Editing a minibinder against a probable molybdenum cofactor guanylyltransferase

The target is a probable molybdenum cofactor guanylyltransferase from a Bacteroidales bacterium.

Target sequence: MQQVTLAILAGGKSSRLGGIDKALITVDGIALISRIYNTFNGEVSEVIVISNNGNRYPVEAKIFPDIVKNCGPLGGIHSALANASNSTVFIVSVDMPFANKDIYLQLLNLFFQVNAEIVVPQHGNYIEPLFGIYSKSLETRVSDILSDRQGHPVLALLNQSNTHFLQLPDDYPTRMWFYNINTPDDLKALEL

Starting binder sequence: MESFEDVLKKALFTDDKEKRRYWLEILLEQLFRNSDIIEIILKLDEEDKKKFIEILESYMKESDKAIDRVQLYLIIKDIKQ

Predicted structure:
């Protein structure tokens, strides 16, 4: 078993939905953060949570805030890489209630096979950077990108790194695995 | 073996709820195996598209798991564009 840190990104601008911490909203009776934890905990050696809310979560994991505040997802990635104990870091947004374990295993295999710094899925024209394997060695590179104290897209890091893409079909099952809850309407489609 | 077009016609025009559900489940299985065949649904006239959306929405309300509902939601979005 590879030594991997799972970093669950639970903080940031879209961390709340209708005044509620999004990580604690339930789908089929299970909190979003618990769904991610339950899916991957048996496949990793460490779990950490990146959150700026001060909340506690129903998972067994250390909680860290963003080190560089108010910089969007790269701020979360930076904190994940800085606080991870392992050199291989699996970064997952809490927004993905149906995140898929087999895809994670494929990313991990590709990461070592090609000696990548980053591996993320690609399906059609979509890239999923918040479901990806990142080398902890990128910490200083992310810090440099964030040195202007402004938010930058995750693509900025990908473009400056040895990034490889796991090719997936652009079909309905794949789009479902990467479904994101960003708005009340996204959540409403899931509830009946 | 029935074609996707034959199954689609049966799902659209069968009045009995349980028979319609049977055909719809076959249709969805074919669509999940080869999502490119959505193009056949997209070529329906607007009246038939609206009817198919209503059928999918009714089936979605009966689905017990959110994962199944999101797959139907994604299909509906493509039909509506």
């Amino acid at each position: 078993m590879q030594q991997v840190t799972l970093a669950i990104l639970a903080g940031g601008k879209s961390s709340r939905l209708g005044g509620i911490d999004k990580a604690l909203i339930t789908v089929d009776g299970i909190a979003l953060i618990s769904r991610i934890y339950n899916t991957f905990n048996g496949e990793v050696s460490e779990v950490i949570v990146i959150s700026n809310n001060g909340n506690r979560y129903p998972v067994e994991a250390k909680i860290f805030p963003d080190i560089v505040k108010n910089c969007g997802p790269l701020g979360g990635i930076h904190s994940a890489l800085a606080n991870a104990s392992n050199s291989t870091v699996f970064i997952v947004s809490v927004d993905m209630p149906f995140a898929n374990k087999d895809i994670y295993l494929q990313l991990l295999n590709l990461f070592f096979q090609v000696n990548a710094e980053i591996v993320v899925p690609q399906h059609g024209n979509y890239i999923e950077p918040l479901f990806g394997i990142y080398s902890k060695s990128l910490e200083t590179r992310v810090s440099d990108i964030l040195s202007d104290r402004q938010g930058h897209p995750v693509l900025a890091l990908l473009n400056q790194s040895n990034t490889h893409f796991l090719q997936l079909p652009d079909d309905y099952p794949t789009r479902m695995w990467f479904y994101n809850i960003n708005t009340p309407d996204d959540l409403k489609a899931l509830e009946l | 073996m029935e074609s996707f077009e034959d199954v689609l016609k049966k799902a659209l025009f069968t009045d009995d709820k349980e028979k319609r559900r049977y055909w719809l489940e076959i249709l969805l299985e074919q669509l999940f195996r080869n999502s490119d065949i959505i193009e056949i649904i997209l070529k329906l006239d607007e009246e038939d598209k609206k009817k198919f959306i209503e059928i999918l929405e009714s089936y979605m309300k009966e689905s017990d798991k959110a994962i199944d509902r999101v797959q139907l939601y994604l299909i509906i979005k493509d039909i509506k564009q």

All structures and outcomes here are computed predictions, with nothing measured in a lab.

1. Problem: What do F32W, in the binder's helix 2, and K65H, in a loop, do together? Solution: They are predicted to be neutral, so the starting design remains the parent sequence. Where F32 lies against target Y172, the larger tryptophan meets target P173 and M176, while binder V70 and Q71 lose touch with that methionine. These gains and losses may cancel. Either residue at 65 only grazes target D28.

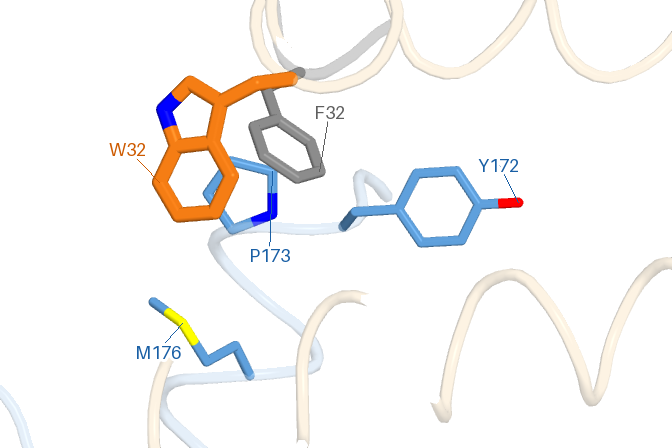
F32W beside target Y172, P173 and M176, with the old side chain in gray, the new one in orange and target residues in blue. Each close-up shows one of several predicted models, with close polar atoms joined by dashes; the description keeps to bonds found in a majority of the models.

2. Problem: How does the binder fare with S35G in helix 3 plus Q71K, L74I and D78Y in helix 5? Solution: Predicted affinity falls sharply, and the edits are dropped. In the parent sequence, S35 and D78 hydrogen-bond to target Y172, D78 forms a salt bridge with target R175, and Q71 and L74 touch target M176. Losing the serine hydroxyl and the negative charge could be costly, but the variant has no reliable bound structure to check.

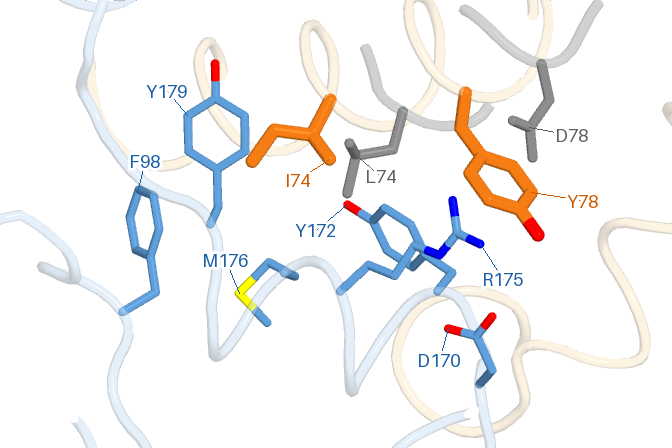
L74I and D78Y, with target Y172, R175, M176 and Y179.

3. Problem: What about S35T, V70Y, Y73L and L74K? Solution: This variant is predicted to bind far worse and is set aside. In the parent sequence, V70 nestles among target F98, M176, Y179 and L190, and L74 lies against target Y172, R175 and M176. Tyrosine may crowd the first site, and lysine would bring positive charge near an arginine. Both ideas are inferences, since the edited binder cannot be placed with confidence.

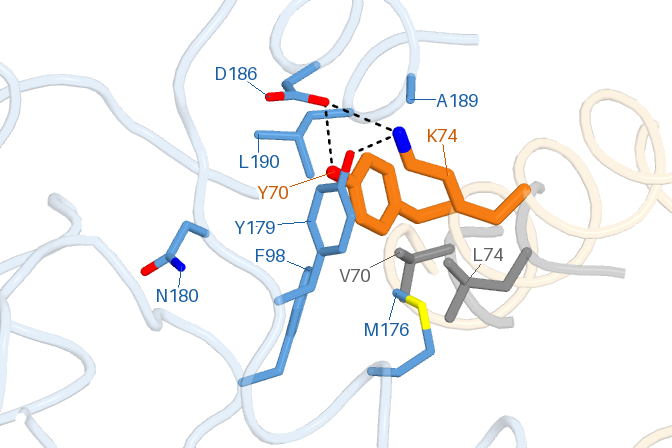
V70Y and L74K, with target F98, M176, Y179 and L190.

4. Problem: What follows from pairing R69Y with L74I in helix 5? Solution: The pair is predicted to be strongly deleterious, and the parent sequence stands. Binder R69 forms a salt bridge with target D28 and a hydrogen bond to the backbone of target L190. Tyrosine cannot supply that charge, while isoleucine at 74 branches closer to the backbone than leucine and may fit differently. The new binding geometry is uncertain, and neither edit can be blamed alone.

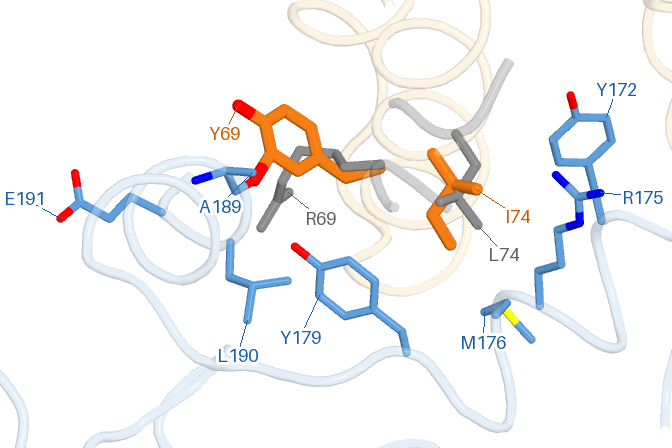
R69Y and L74I, with target Y172, R175, L190 and E191.

5. Problem: What happens when I67A shortens a side chain in helix 5? Solution: Predicted affinity rises, and I67A enters the parent sequence. Alanine touches target F98 and M176 just as isoleucine does, while binder L31 and I38 ease away from target Y172. The contacts alone do not explain the gain. Alanine's strong preference for helices, or an easier fit for a small side chain, may contribute.

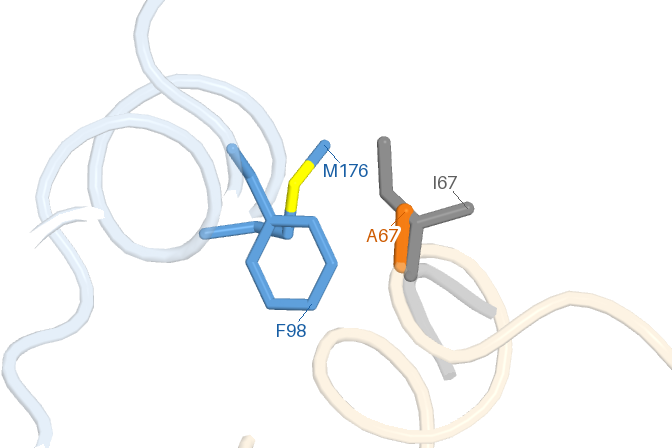
I67A beside target F98 and M176.

6. Problem: How do L31Q, M60I, A66Q and Q71E act together? Solution: Predicted affinity falls steeply, so none is kept. In the parent sequence, L31 grazes target Y172, M60 in helix 4 touches target L192, A66 meets target F98, and Q71 meets target M176. These partners are largely nonpolar, so added polarity at 31, 66 and 71 may suit them poorly. No dependable model of the complex emerges to narrow down the cause.

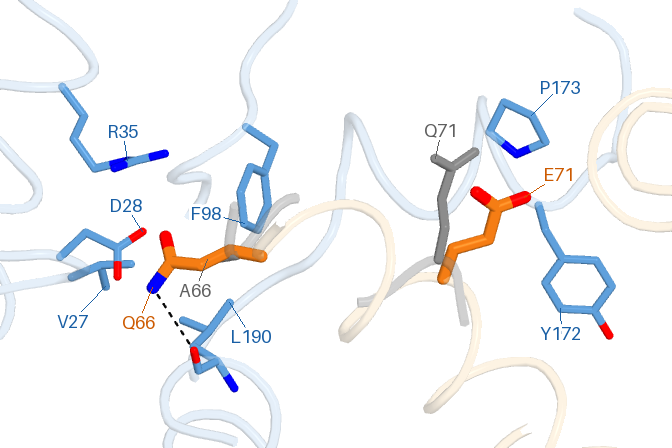
A66Q and Q71E, with target D28, F98, Y172 and P173.

7. Problem: What does A66I, in helix 5, do on its own? Solution: The design is predicted to bind worse, and alanine stays. Binder A66 rests against target F98 and hydrogen-bonds through its backbone to target D28. Isoleucine adds contact with target V27 and L190 but loses that bond. Farther away, binder S35 switches its hydrogen bond from target Y172 to D170, suggesting that the extra bulk shifts how the binder sits.

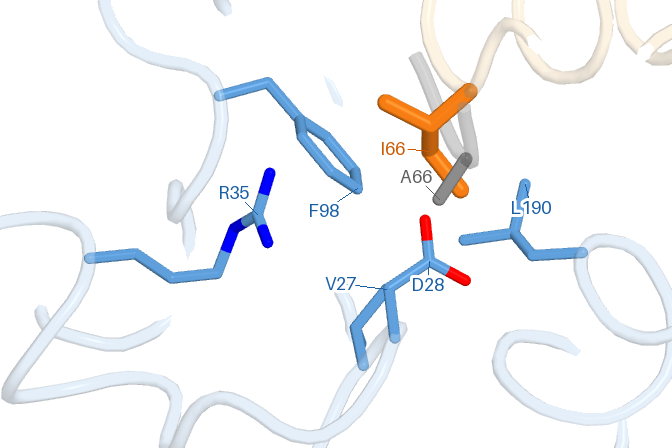
A66I among target V27, D28, F98 and L190.

8. Problem: What is the effect of R69L alone? Solution: It is predicted to be highly deleterious and is not carried forward. Leucine could in principle replace the arginine's nonpolar contact with target L192, but it can form neither the salt bridge to target D28 nor the side-chain hydrogen bond to target L190. Although the variant's placement is unreliable, this single edit suggests that arginine's polar tip helps anchor the binder.

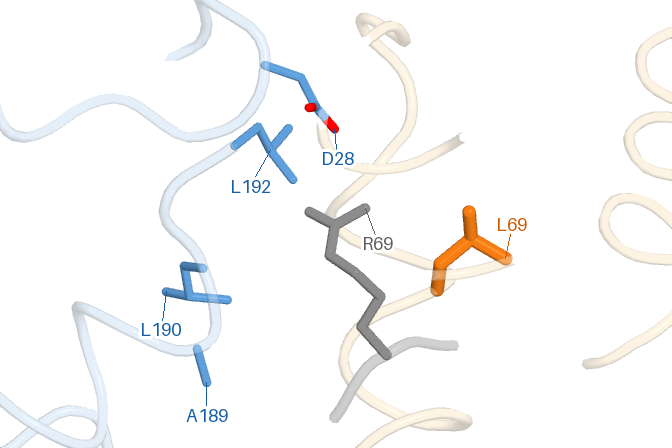
R69L, with target D28, L190 and L192.

9. Problem: How does helix 5 respond to Q71L and I75V? Solution: The binder is predicted to bind better, and both edits join the parent sequence. Q71 touches only target M176, whereas leucine also reaches target Y172 and P173. Valine at 75 keeps the contact with target Y172, and binder L31 and I38 settle back against that residue. Fuller nonpolar coverage of this patch is a plausible cause, though the trial does not separate the edits.

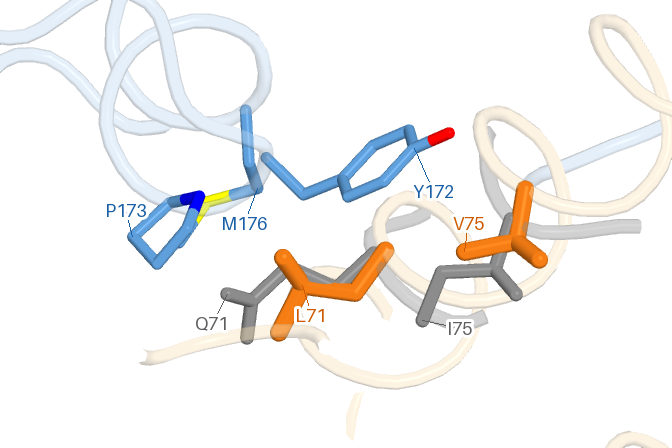
Q71L and I75V beside target Y172, P173 and M176.

10. Problem: What comes of combining F32Y, I38H, A67R and L74M? Solution: Predicted affinity falls a long way, leaving the parent sequence unchanged. Y32 meets target M176 in place of Y172 and P173, H38 only brushes target Y172, and binder S35 loses its hold on that tyrosine. R67 keeps alanine's partners, and M74 adds target Y179. A looser grip around target Y172 may be responsible, as may arginine's charge beside the nonpolar target F98 and M176.

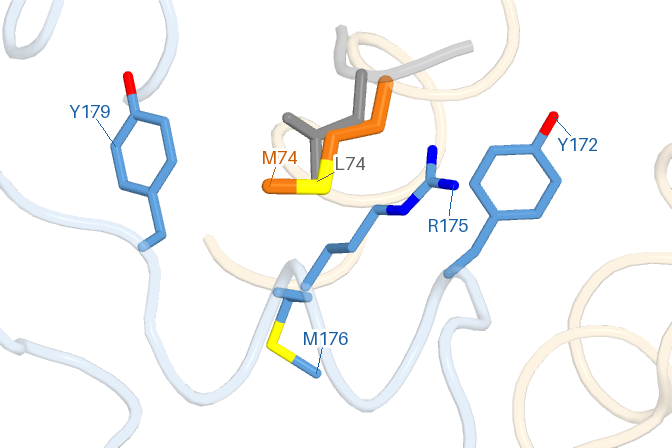
L74M among target Y172, R175, M176 and Y179.

11. Problem: What happens when A66R adds a positive charge to helix 5? Solution: The variant is predicted to bind much worse and is discarded. Arginine gains a salt bridge with target D28 and a hydrogen bond to the backbone of target L190. Yet, as with isoleucine, the backbone bond to target D28 disappears and binder S35 switches from target Y172 to D170. Binder D36 also ends up near the like-charged target D170. Attractive local contacts apparently cannot make up for disturbing the wider fit.

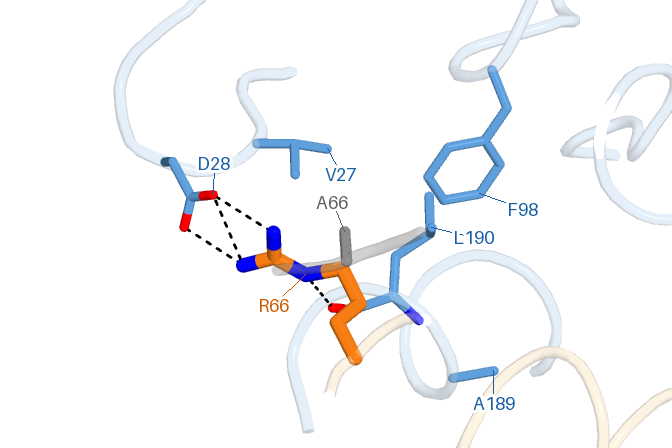
A66R, with target V27, D28, F98 and L190.

12. Problem: How do the aromatic edits I38F and V70Y fare? Solution: Together they are predicted to be strongly deleterious, and neither is retained. F38 touches target Y172, as isoleucine does. Y70 keeps target F98, Y179 and L190, but gives up M176 and extends to D186 and A189. Meanwhile, binder S35 loses its contacts with target D171 and Y172. Tyrosine may be too large for the site, consistent with trial 3, although V70Y is alone in neither trial.

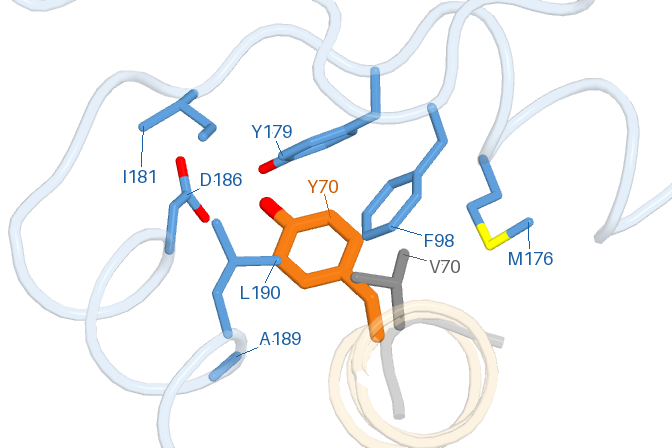
V70Y among target F98, Y179, D186, A189 and L190.

13. Problem: What results from I37Q in helix 3 with D68S, V70L and L72I in helix 5? Solution: The set is predicted to be beneficial, and all four edits pass into the parent sequence. Only position 70 is in steady contact with the target, where leucine meets F98, M176, Y179 and L190 just as valine does. Its extra carbon may fill this nonpolar site more snugly. The other edits could also matter indirectly, for instance through the binder's own packing or charge.

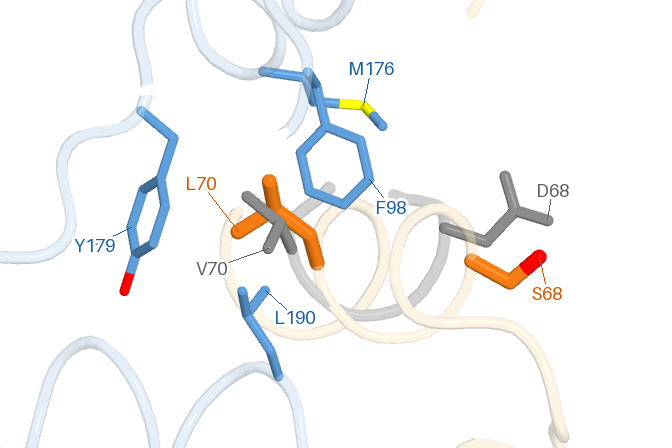
V70L and D68S, with target F98, M176, Y179 and L190.

14. Problem: Where do F32Y, A67P, R69K and Y73S take the design? Solution: Predicted affinity falls markedly, and the set is dropped. K69 keeps the positive charge but loses arginine's salt bridge to target D28 and hydrogen bond to target L190. P67 loses alanine's contact with target F98, and proline can distort a helix. Positions 32 and 73 keep their partners, which casts suspicion on the other two edits.

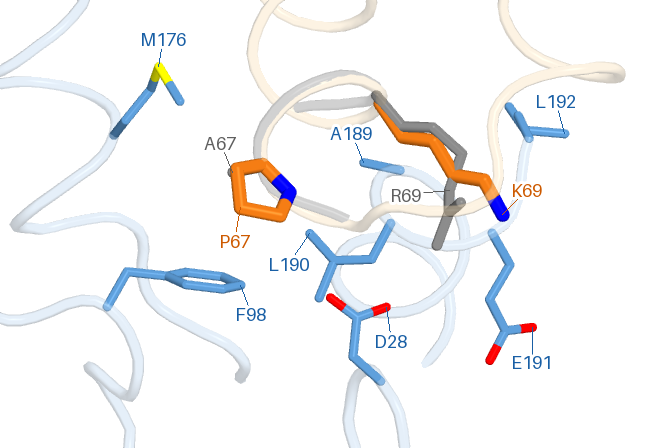
R69K and A67P, with target D28, F98, M176 and L190.

15. Problem: What do F32Y and Y73S do by themselves? Solution: Predicted affinity holds about level, so the parent sequence stays. Y32 lies against target P173 and M176 as phenylalanine does, while serine at 73 retains only a glancing contact with target A189. The ring at 73 therefore seems dispensable, and the loss in trial 14 probably involves A67P, R69K or both.

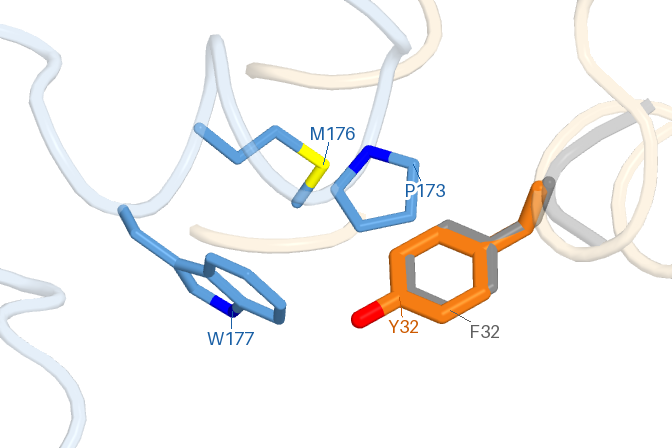
F32Y beside target P173, M176 and W177.

16. Problem: What if F32Y is paired with M60A in helix 4? Solution: The pair is predicted to be neutral and is not adopted. Y32 again keeps target P173 and M176 as partners, and both methionine and alanine at 60 merely skim target L192. Binder A66 regains contact with target F98, to no evident effect. Neither the added hydroxyl nor the shorter side chain appears to matter much.

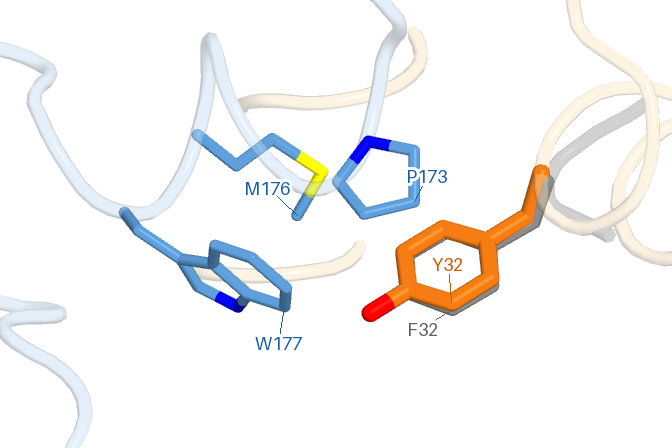
F32Y, with target P173, M176 and W177.

The best design overall comes from trial 13. It carries I37Q, I67A, D68S, V70L, Q71L, L72I and I75V, has a confidently modelled interface, and is predicted to bind far better than the starting design.

Final binder sequence: MESFEDVLKKALFTDDKEKRRYWLEILLEQLFRNSDQIEIILKLDEEDKKKFIEILESYMKESDKAASRLLIYLVIKDIKQ

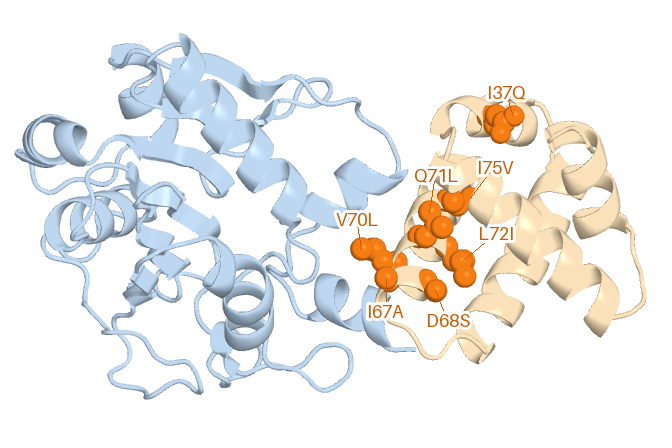
The whole final complex, with the target in pale blue, the binder in pale orange and side chains that differ from the start as orange spheres.

Against this target, the predictions favor a binder whose helix 5 presents a nonpolar face with well-matched side-chain sizes. That means alanine at 66 and 67, near target D28 and F98, and leucine at 70 among target F98, M176, Y179 and L190. Binder L71, L74 and V75 cover target Y172, helped by I38 from helix 3. Of the retained edits, only I67A is tested alone, so the others earn their support as groups.

Polar anchors flank this face. At one end, the predictions favor arginine at 69, bonding to target D28 and the backbone of target L190. At the other, binder D78 pairs with target R175 and joins binder S35 in hydrogen-bonding to target Y172, though neither binder residue is edited in isolation. There appears to be more freedom at binder 32, which accepts other aromatic rings, and at 60, 65 and 73.

The predictions argue most clearly against enlarging binder A66 or replacing R69. Combined edits also suggest avoiding tyrosine at 70, proline at 67, and charged side chains at 67, 71 or 74. Overall, they favor a snug nonpolar fit that preserves the polar anchors over extra contacts that displace them.